The starting design was a nanobody (VHH) of 112 residues, modelled against a copper amine oxidase N-terminal domain-containing protein from Paenibacillus physcomitrellae. The target sequence may represent one domain of that protein.

Target sequence: MINGKPLSFNTKPILINGNTMVPFRQIFESLGMNVNWDSKTKNIIATKADLTIKMTLDSFKATVNNKEFILTQTPFDSPDGIVYVNLRFISEAVGATVSWDNVKKIASIDTE

Starting design: EVQLVESGGGLVQAGGSLRLSCVASGIDYISDYMAWYRQPPGNERDWVATIARVLILYADSVKGRFTVSRDNAKNTLYLQMNSLEPEDTATYYCWDEDRNIWGQGTLVTVSS

This is the structural model for those sequences.
Amino acid sequence: MINGKPLSFNTKPILINGNTMVPFRQIFESLGMNVNWDSKTKNIIATKADLTIKMTLDSFKATVNNKEFILTQTPFDSPDGIVYVNLRFISEAVGATVSWDNVKKIASIDTE
Amino acid sequence: EVQLVESGGGLVQAGGSLRLSCVASGIDYISDYMAWYRQPPGNERDWVATIARVLILYADSVKGRFTVSRDNAKNTLYLQMNSLEPEDTATYYCWDEDRNIWGQGTLVTVSS
């Protein structure tokens, strides 16, 4: 839910090692992002305006606008063919975009 | 020593409403990542809703009827349940993802 609108999922989240994992298409499309899944490279790329999120199945490495982050749980493909992603990471990436705009004003003043 | 305590459960007729509370003790704040789960009698625990910082997610079965909210000043997570159905009968648990702790549960019984 962004700006107060709730999101609804017909495929329930699963818990893995204390991480809430959600179907990637449902979460990204609910956020209005364009999603590209490449089954050969195992890459997930979601884009919206100034936000690009990249993840790779079974990898702890992800990027938000080309900045690297370490996931607490890797994205994975279930036996039913559903790819799950870490909800915490997605929420932080979306929230960081808002905070990044505020920090970007400060960072633009403080550029190296 | 951190504990989550749910309350507000009880017996209600179909179409009725209840408000559940989840109060944390032993800490000054609940985490930004909290959820409600429910366990119907004789069944496995099932996901209801998650508040994940900027995102609020609901199971399809409760969308439009249940609302999750938080009051950080009171260190409390809420679940407002409206238009209750007999299928909502369950023990309701809150969960703090950061701490991976569960409350003891509060029983909701919806009679037809």

Residues are numbered sequentially along each chain, not by an antibody scheme. All structures and changes in binding described here were predicted by computation, and none was observed experimentally.

The binder's CDR2 ran alongside a target strand, with I56, Y58 and the nearby framework residue D60 forming backbone hydrogen bonds to target L7 and F9. Binder L57 packed against target L7, F9 and L87, while binder residues 52 to 55 met the target helix around S91 and E92. Binder Y33, in CDR1, touched target R88 and E92. In CDR3, W95 lay against target L15 and G18, E97 hydrogen-bonded to target T20, and D98 formed a salt bridge with target R88. Framework residues Y37 and W102 also contacted target L15, and D46 paired with target K12. All substitutions were made in the binder, each round starting from the best design so far, termed the parent sequence.

In round 1, the V54T/I56K/E97L variant was predicted to perform far worse against the target than the parent sequence. No reliable binding arrangement emerged. In the parent, V54 had packed against target S91, V94 and G95, I56 against target M1, and E97 had hydrogen-bonded to target T20. The substitutions put polar or charged groups at nonpolar contacts and removed a hydrogen-bonding side chain, but their effects could not be separated.

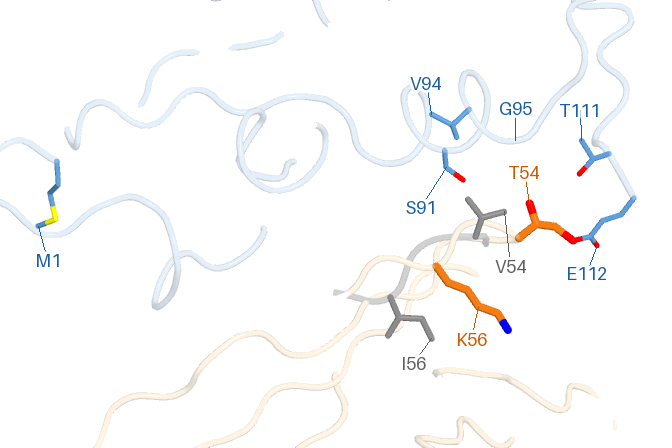
V54T and I56K near target M1, S91, V94 and G95, with old side chains in gray, new ones in orange and target residues in blue. Each close-up shows one of several predicted models, with close polar atoms joined by dashes; the description keeps to bonds found in a majority of the models.

With A59T, in round 2, affinity was expected to stay about the same. Both alanine and threonine only grazed target S8 and F9, suggesting that this CDR2 side chain contributed little. The parent sequence was kept.

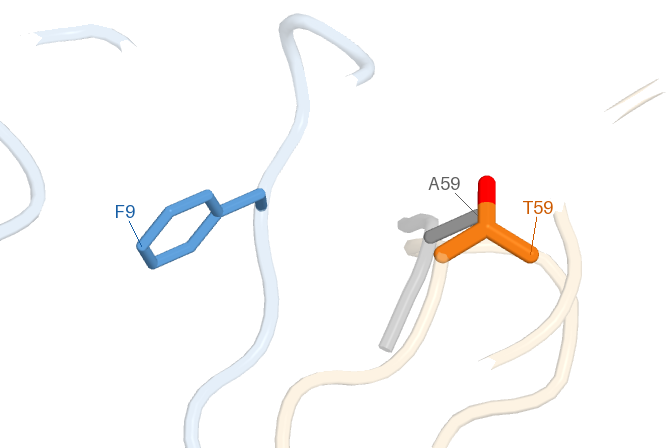
A59T beside target F9.

In round 3, R53A registered as an upgrade to predicted binding and was carried forward. This CDR2 arginine had packed against target E92 and formed a salt bridge with it, whereas alanine only brushed target S91. The hydrogen bond from binder Y33 to E92 also disappeared. These losses did not explain the gain, although an exposed salt bridge can return less than it costs to desolvate and immobilize a long side chain.

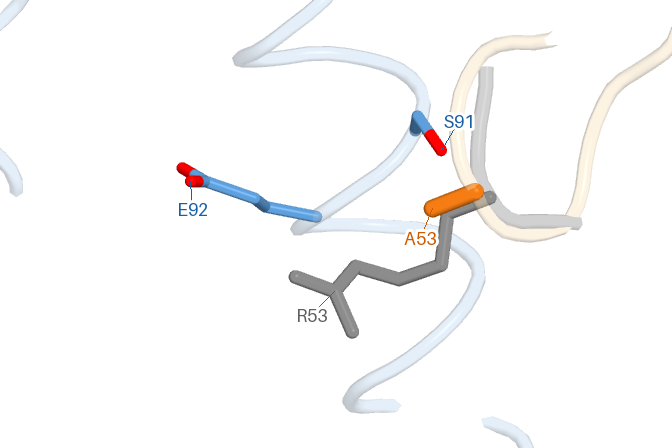
R53A near target S91 and E92.

The L57I/W95N/D98Q variant of round 4 performed far worse than the parent sequence in the prediction. I57 retained the contacts with target L7, F9 and L87, but N95 scarcely reached target L15, and the neutral Q98 gave up the salt bridge to target R88. Binder W102 also left L15, while binder E97 gained contact with it. The damage plausibly arose in CDR3, though no substitution was isolated.

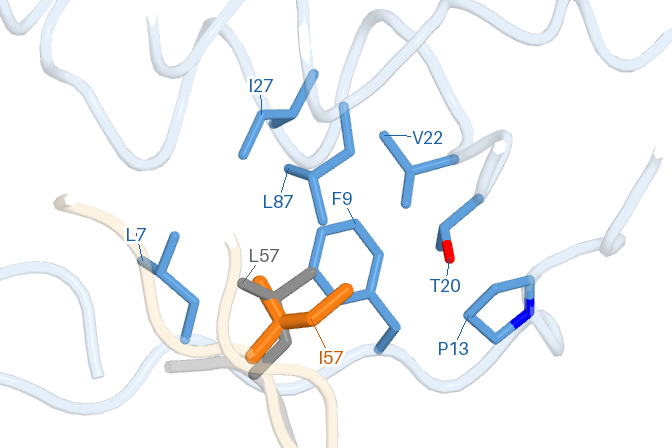
L57I among target L7, F9, V22, I27 and L87.

With T50V/I56W/L57Y, in round 5, predicted affinity fell sharply. The variant could not be placed on the target with confidence. Binder T50 had been only marginally in contact with target L87, whereas I56 and L57 belonged to the segment paired with the target strand. Adjacent aromatic replacements may have crowded that pairing.

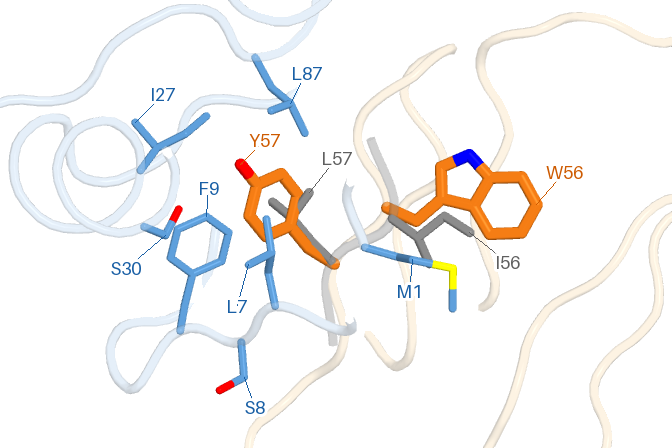
L57Y and I56W near target M1, L7, F9 and L87.

Round 6 introduced I56V/W95Q/E97D, a large downgrade to modelled binding. The position of the binder became uncertain. Glutamine lacked the broad ring that W95 had laid against target L15 and G18, and aspartate may have been too short to reproduce the hydrogen bonding of E97 to target T20. Valine also shortened the side chain at the strand pairing, so the cause remained ambiguous.

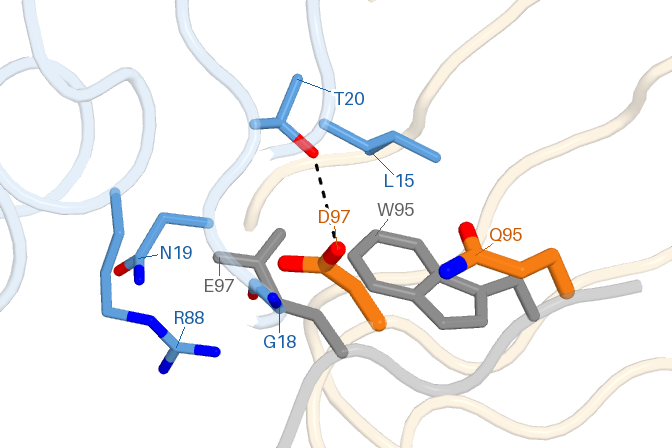
E97D and W95Q near target L15, G18, T20 and R88.

In round 7, the Y58F/W95D/D98Y variant was computed to bind much more poorly than the parent sequence. No dependable model of the complex was obtained. Phenylalanine kept the ring with which Y58 had met target P6. The other substitutions were chemically more drastic, placing a charge beside the nonpolar target L15 and removing an acidic partner of target R88, and were the likelier causes.

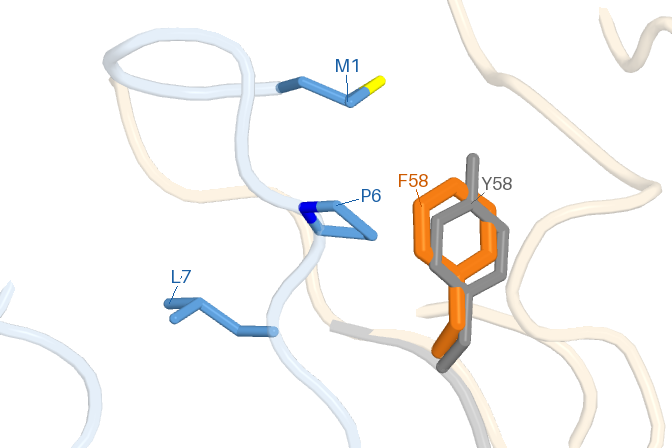
Y58F near target M1, P6 and L7.

With A53N/V54L/L57Y, in round 8, affinity was expected to drop steeply. The binding geometry was unresolved. All three side chains grew: A53 had lain at the margin of target S91, V54 against target S91 and V94, and L57 among target L7, F9 and L87. L57Y was shared with round 5, hinting at limited room there without establishing it.

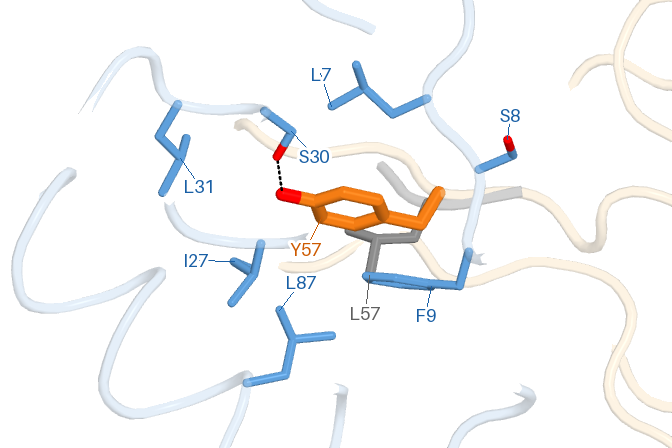
L57Y among target L7, F9, I27 and L87.

In round 9, I56M amounted to a downgrade in predicted binding. Methionine preserved the backbone hydrogen bond to target L7 and added no steady contact, so the contacts offered no explanation. Isoleucine is branched close to the backbone and favors strand conformations, an advantage that the more flexible methionine may not have offset in this parent.

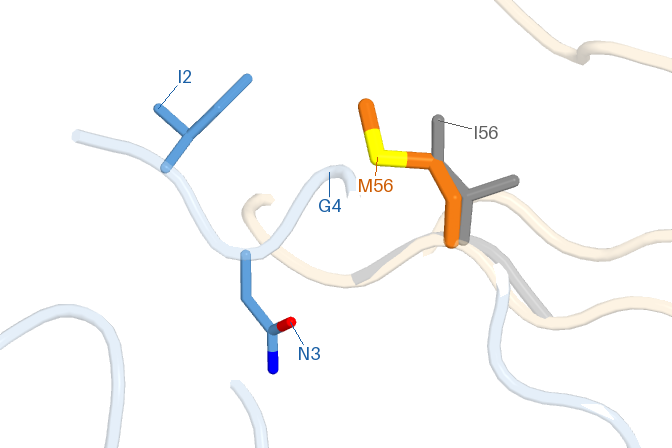
I56M near target I2, N3 and G4.

The L55F variant of round 10 was predicted to perform worse than the parent sequence. Leucine had packed only against target S91, whereas phenylalanine also reached target L7, I27, L31, L87 and I90, and binder Y33 gained contact with S91. However, binder W47 lost its packing on target F9, D60 its backbone hydrogen bond to F9, and E97 its contact with target N19. Lodging the ring in this hydrophobic patch may have shifted the binder at the expense of the wider interface.

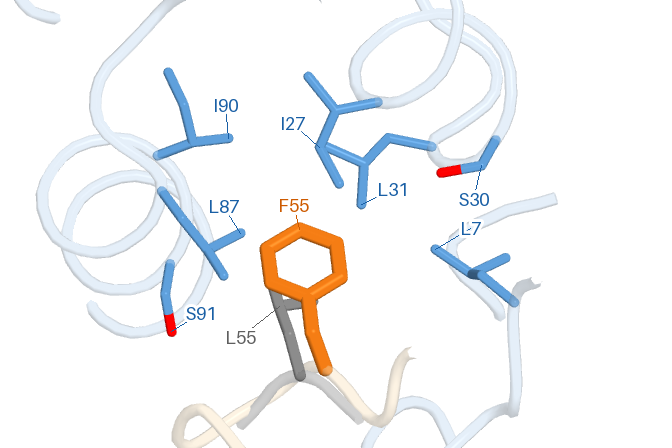
L55F among target L7, I27, L31, L87, I90 and S91.

With A52T/I56M/Y58D, in round 11, predicted affinity increased, and the variant became the parent sequence. T52 still touched target L87, and now packed against target S91 and hydrogen-bonded to it through the side chain rather than the backbone. M56 reached target P6. D58 preserved the strand pairing and the P6 contact while adding packing and a hydrogen bond to target S8, and binder Y33 gained contact with S91. Binder V54 lost its hydrogen bond to S91, D60 its bond to S8, and L57 its packing on target L7.

Short polar side chains may have suited the two target serines, but no substitution could be credited alone. I56M, unfavorable by itself, was either helped by its new neighbors or outweighed by them.

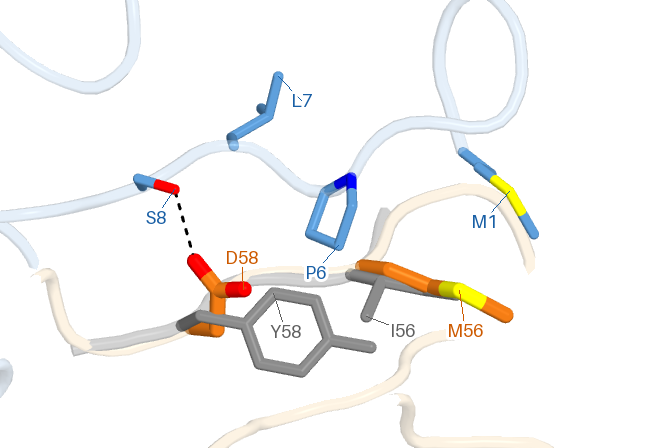
Y58D and I56M near target M1, P6, L7 and S8.

In round 12, W95N proved a severe downgrade to computed binding. Tryptophan had covered target L15 and G18, whereas asparagine made no lasting contact with the target. A small polar group presumably could not replace that broad nonpolar surface, consistent with rounds 4, 6 and 7, in which W95 was also removed.

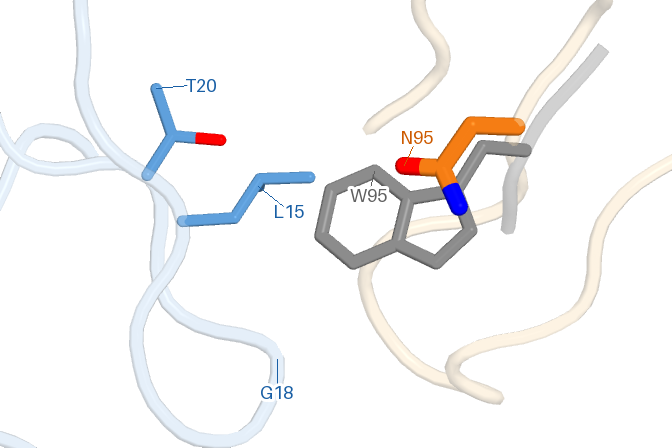
W95N near target L15, G18 and T20.

The Y33E variant of round 13 outperformed the parent sequence in the prediction and was carried forward. Tyrosine had packed against target R88 and S91, whereas glutamate hydrogen-bonded to target T20. Binder E97 relinquished T20 and formed a salt bridge with R88, and binder N100 came to rest against target G18. The gain may have come from this exchange of partners, which gave the positively charged R88 another acidic neighbor while keeping T20 engaged.

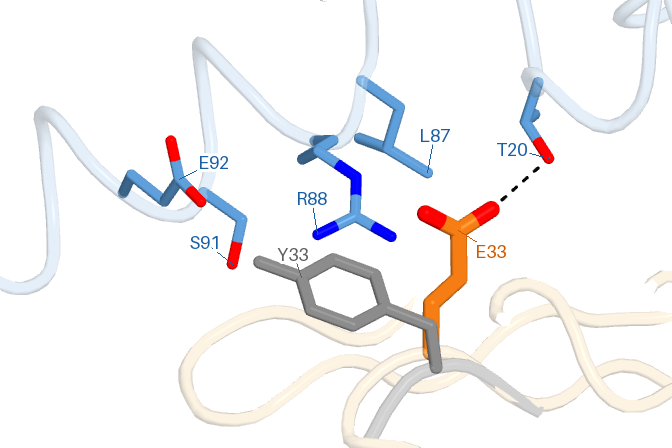
Y33E near target T20, R88, S91 and E92.

With M56I/L57I/E97N, in round 14, affinity was predicted to decrease greatly. I56 exchanged contact with target M1 for G4, and I57 exchanged target L87 for L7. N97 hydrogen-bonded to the backbone of target G18 in place of the salt bridge to target R88. Binder Y37 lost target L15, and W95 and N100 lost their packing on G18. Both the missing charge and the altered leucine shape could have loosened the interface.

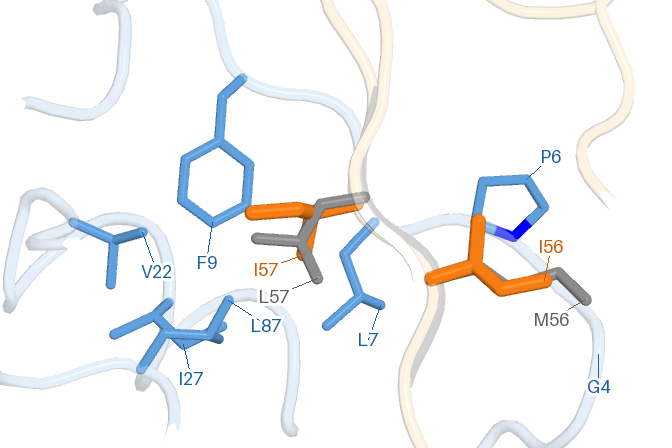
L57I and M56I near target G4, P6, L7, F9 and L87.

In round 15, D58G was a downgrade to expected binding. Glycine kept the backbone hydrogen bonds to target L7 and F9 but lost the packing on target P6 and S8 and the hydrogen bond to S8. Binder D60 regained its own bond to S8, apparently without compensating. The lost packing and the flexibility of glycine within a paired strand were plausible causes.

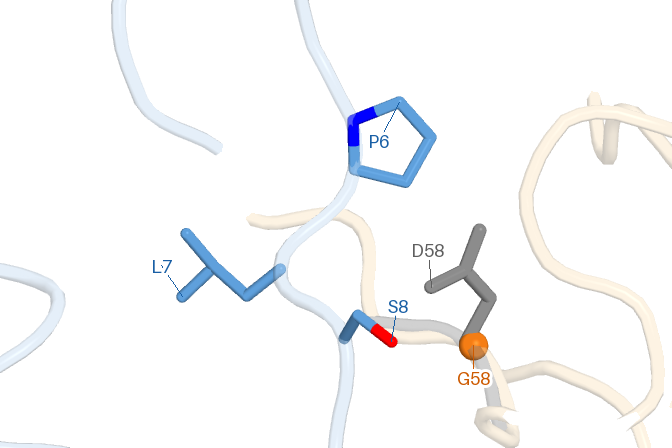
D58G beside target P6, L7 and S8.

The L57W variant of round 16 was predicted to perform far worse than the parent sequence. It yielded no trustworthy placement on the target. Leucine had fitted against target F9 and L87, where tryptophan was probably too bulky. Because the variants containing isoleucine or tyrosine here had also fared badly, albeit with other substitutions, shape seemed to matter beyond hydrophobicity alone.

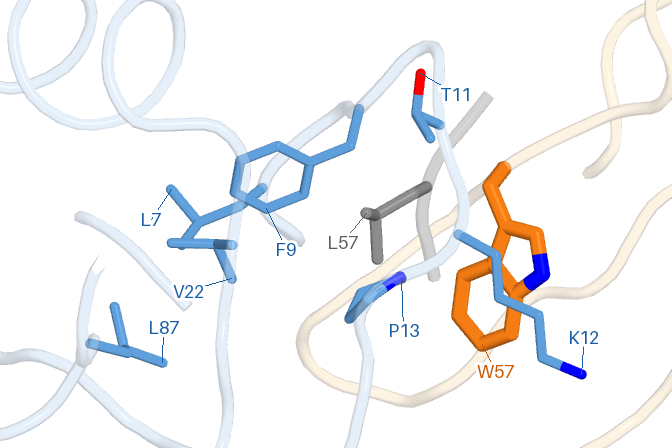
L57W among target L7, F9, P13, V22 and L87.

With D58E, in round 17, predicted affinity remained essentially unchanged, and the parent sequence was kept. Glutamate preserved the strand pairing and the packing on target P6 and S8. Hydrogen bonding to S8 passed to binder D60, and binder M56 lost contact with target M1. The comparison with glycine suggested that side-chain packing at position 58 mattered more than which residue bonded to S8.

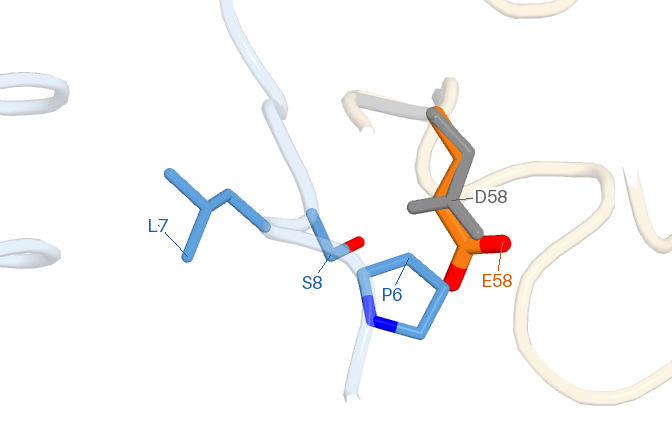
D58E beside target P6, L7 and S8.

The best design overall was that of round 13, carrying Y33E/A52T/R53A/I56M/Y58D. It was predicted to bind far better than the starting design, with a confidently modelled interface.

Final design: EVQLVESGGGLVQAGGSLRLSCVASGIDYISDEMAWYRQPPGNERDWVATITAVLMLDADSVKGRFTVSRDNAKNTLYLQMNSLEPEDTATYYCWDEDRNIWGQGTLVTVSS

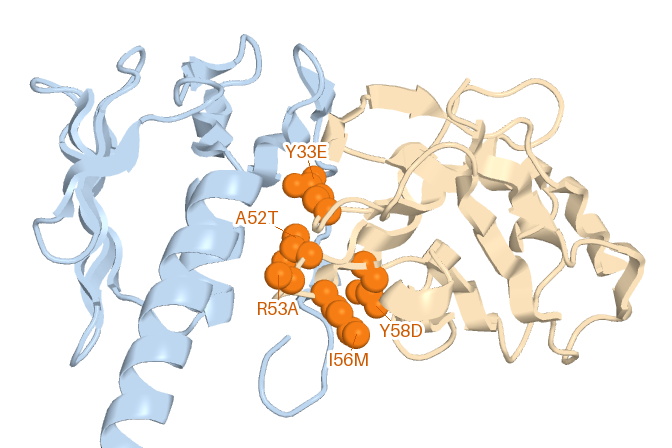
The final complex, with the target in pale blue, the binder in pale orange and side chains differing from the start as orange spheres.

Taken together, the predictions favored a binder that paired its backbone with target L7 and F9, placed leucine at position 57 against target F9 and L87, and covered target L15 and G18 with tryptophan at position 95. Position 58 needed a side chain able to pack on target P6 and S8, with aspartate and glutamate serving about equally. Along the target helix, alanine was preferred to arginine at binder position 53 and leucine to phenylalanine at 55, while T52 and M56 were supported only in combination with D58. Glutamate was favored at binder position 33, facing target T20, and the best design presented acidic residues 97 and 98 to target R88, although neither was tested alone. The predictions argued against polar replacements for W95, aromatic bulk at 55 or 57, and glycine at 58, and against assuming that an extra salt bridge or more local packing would improve binding.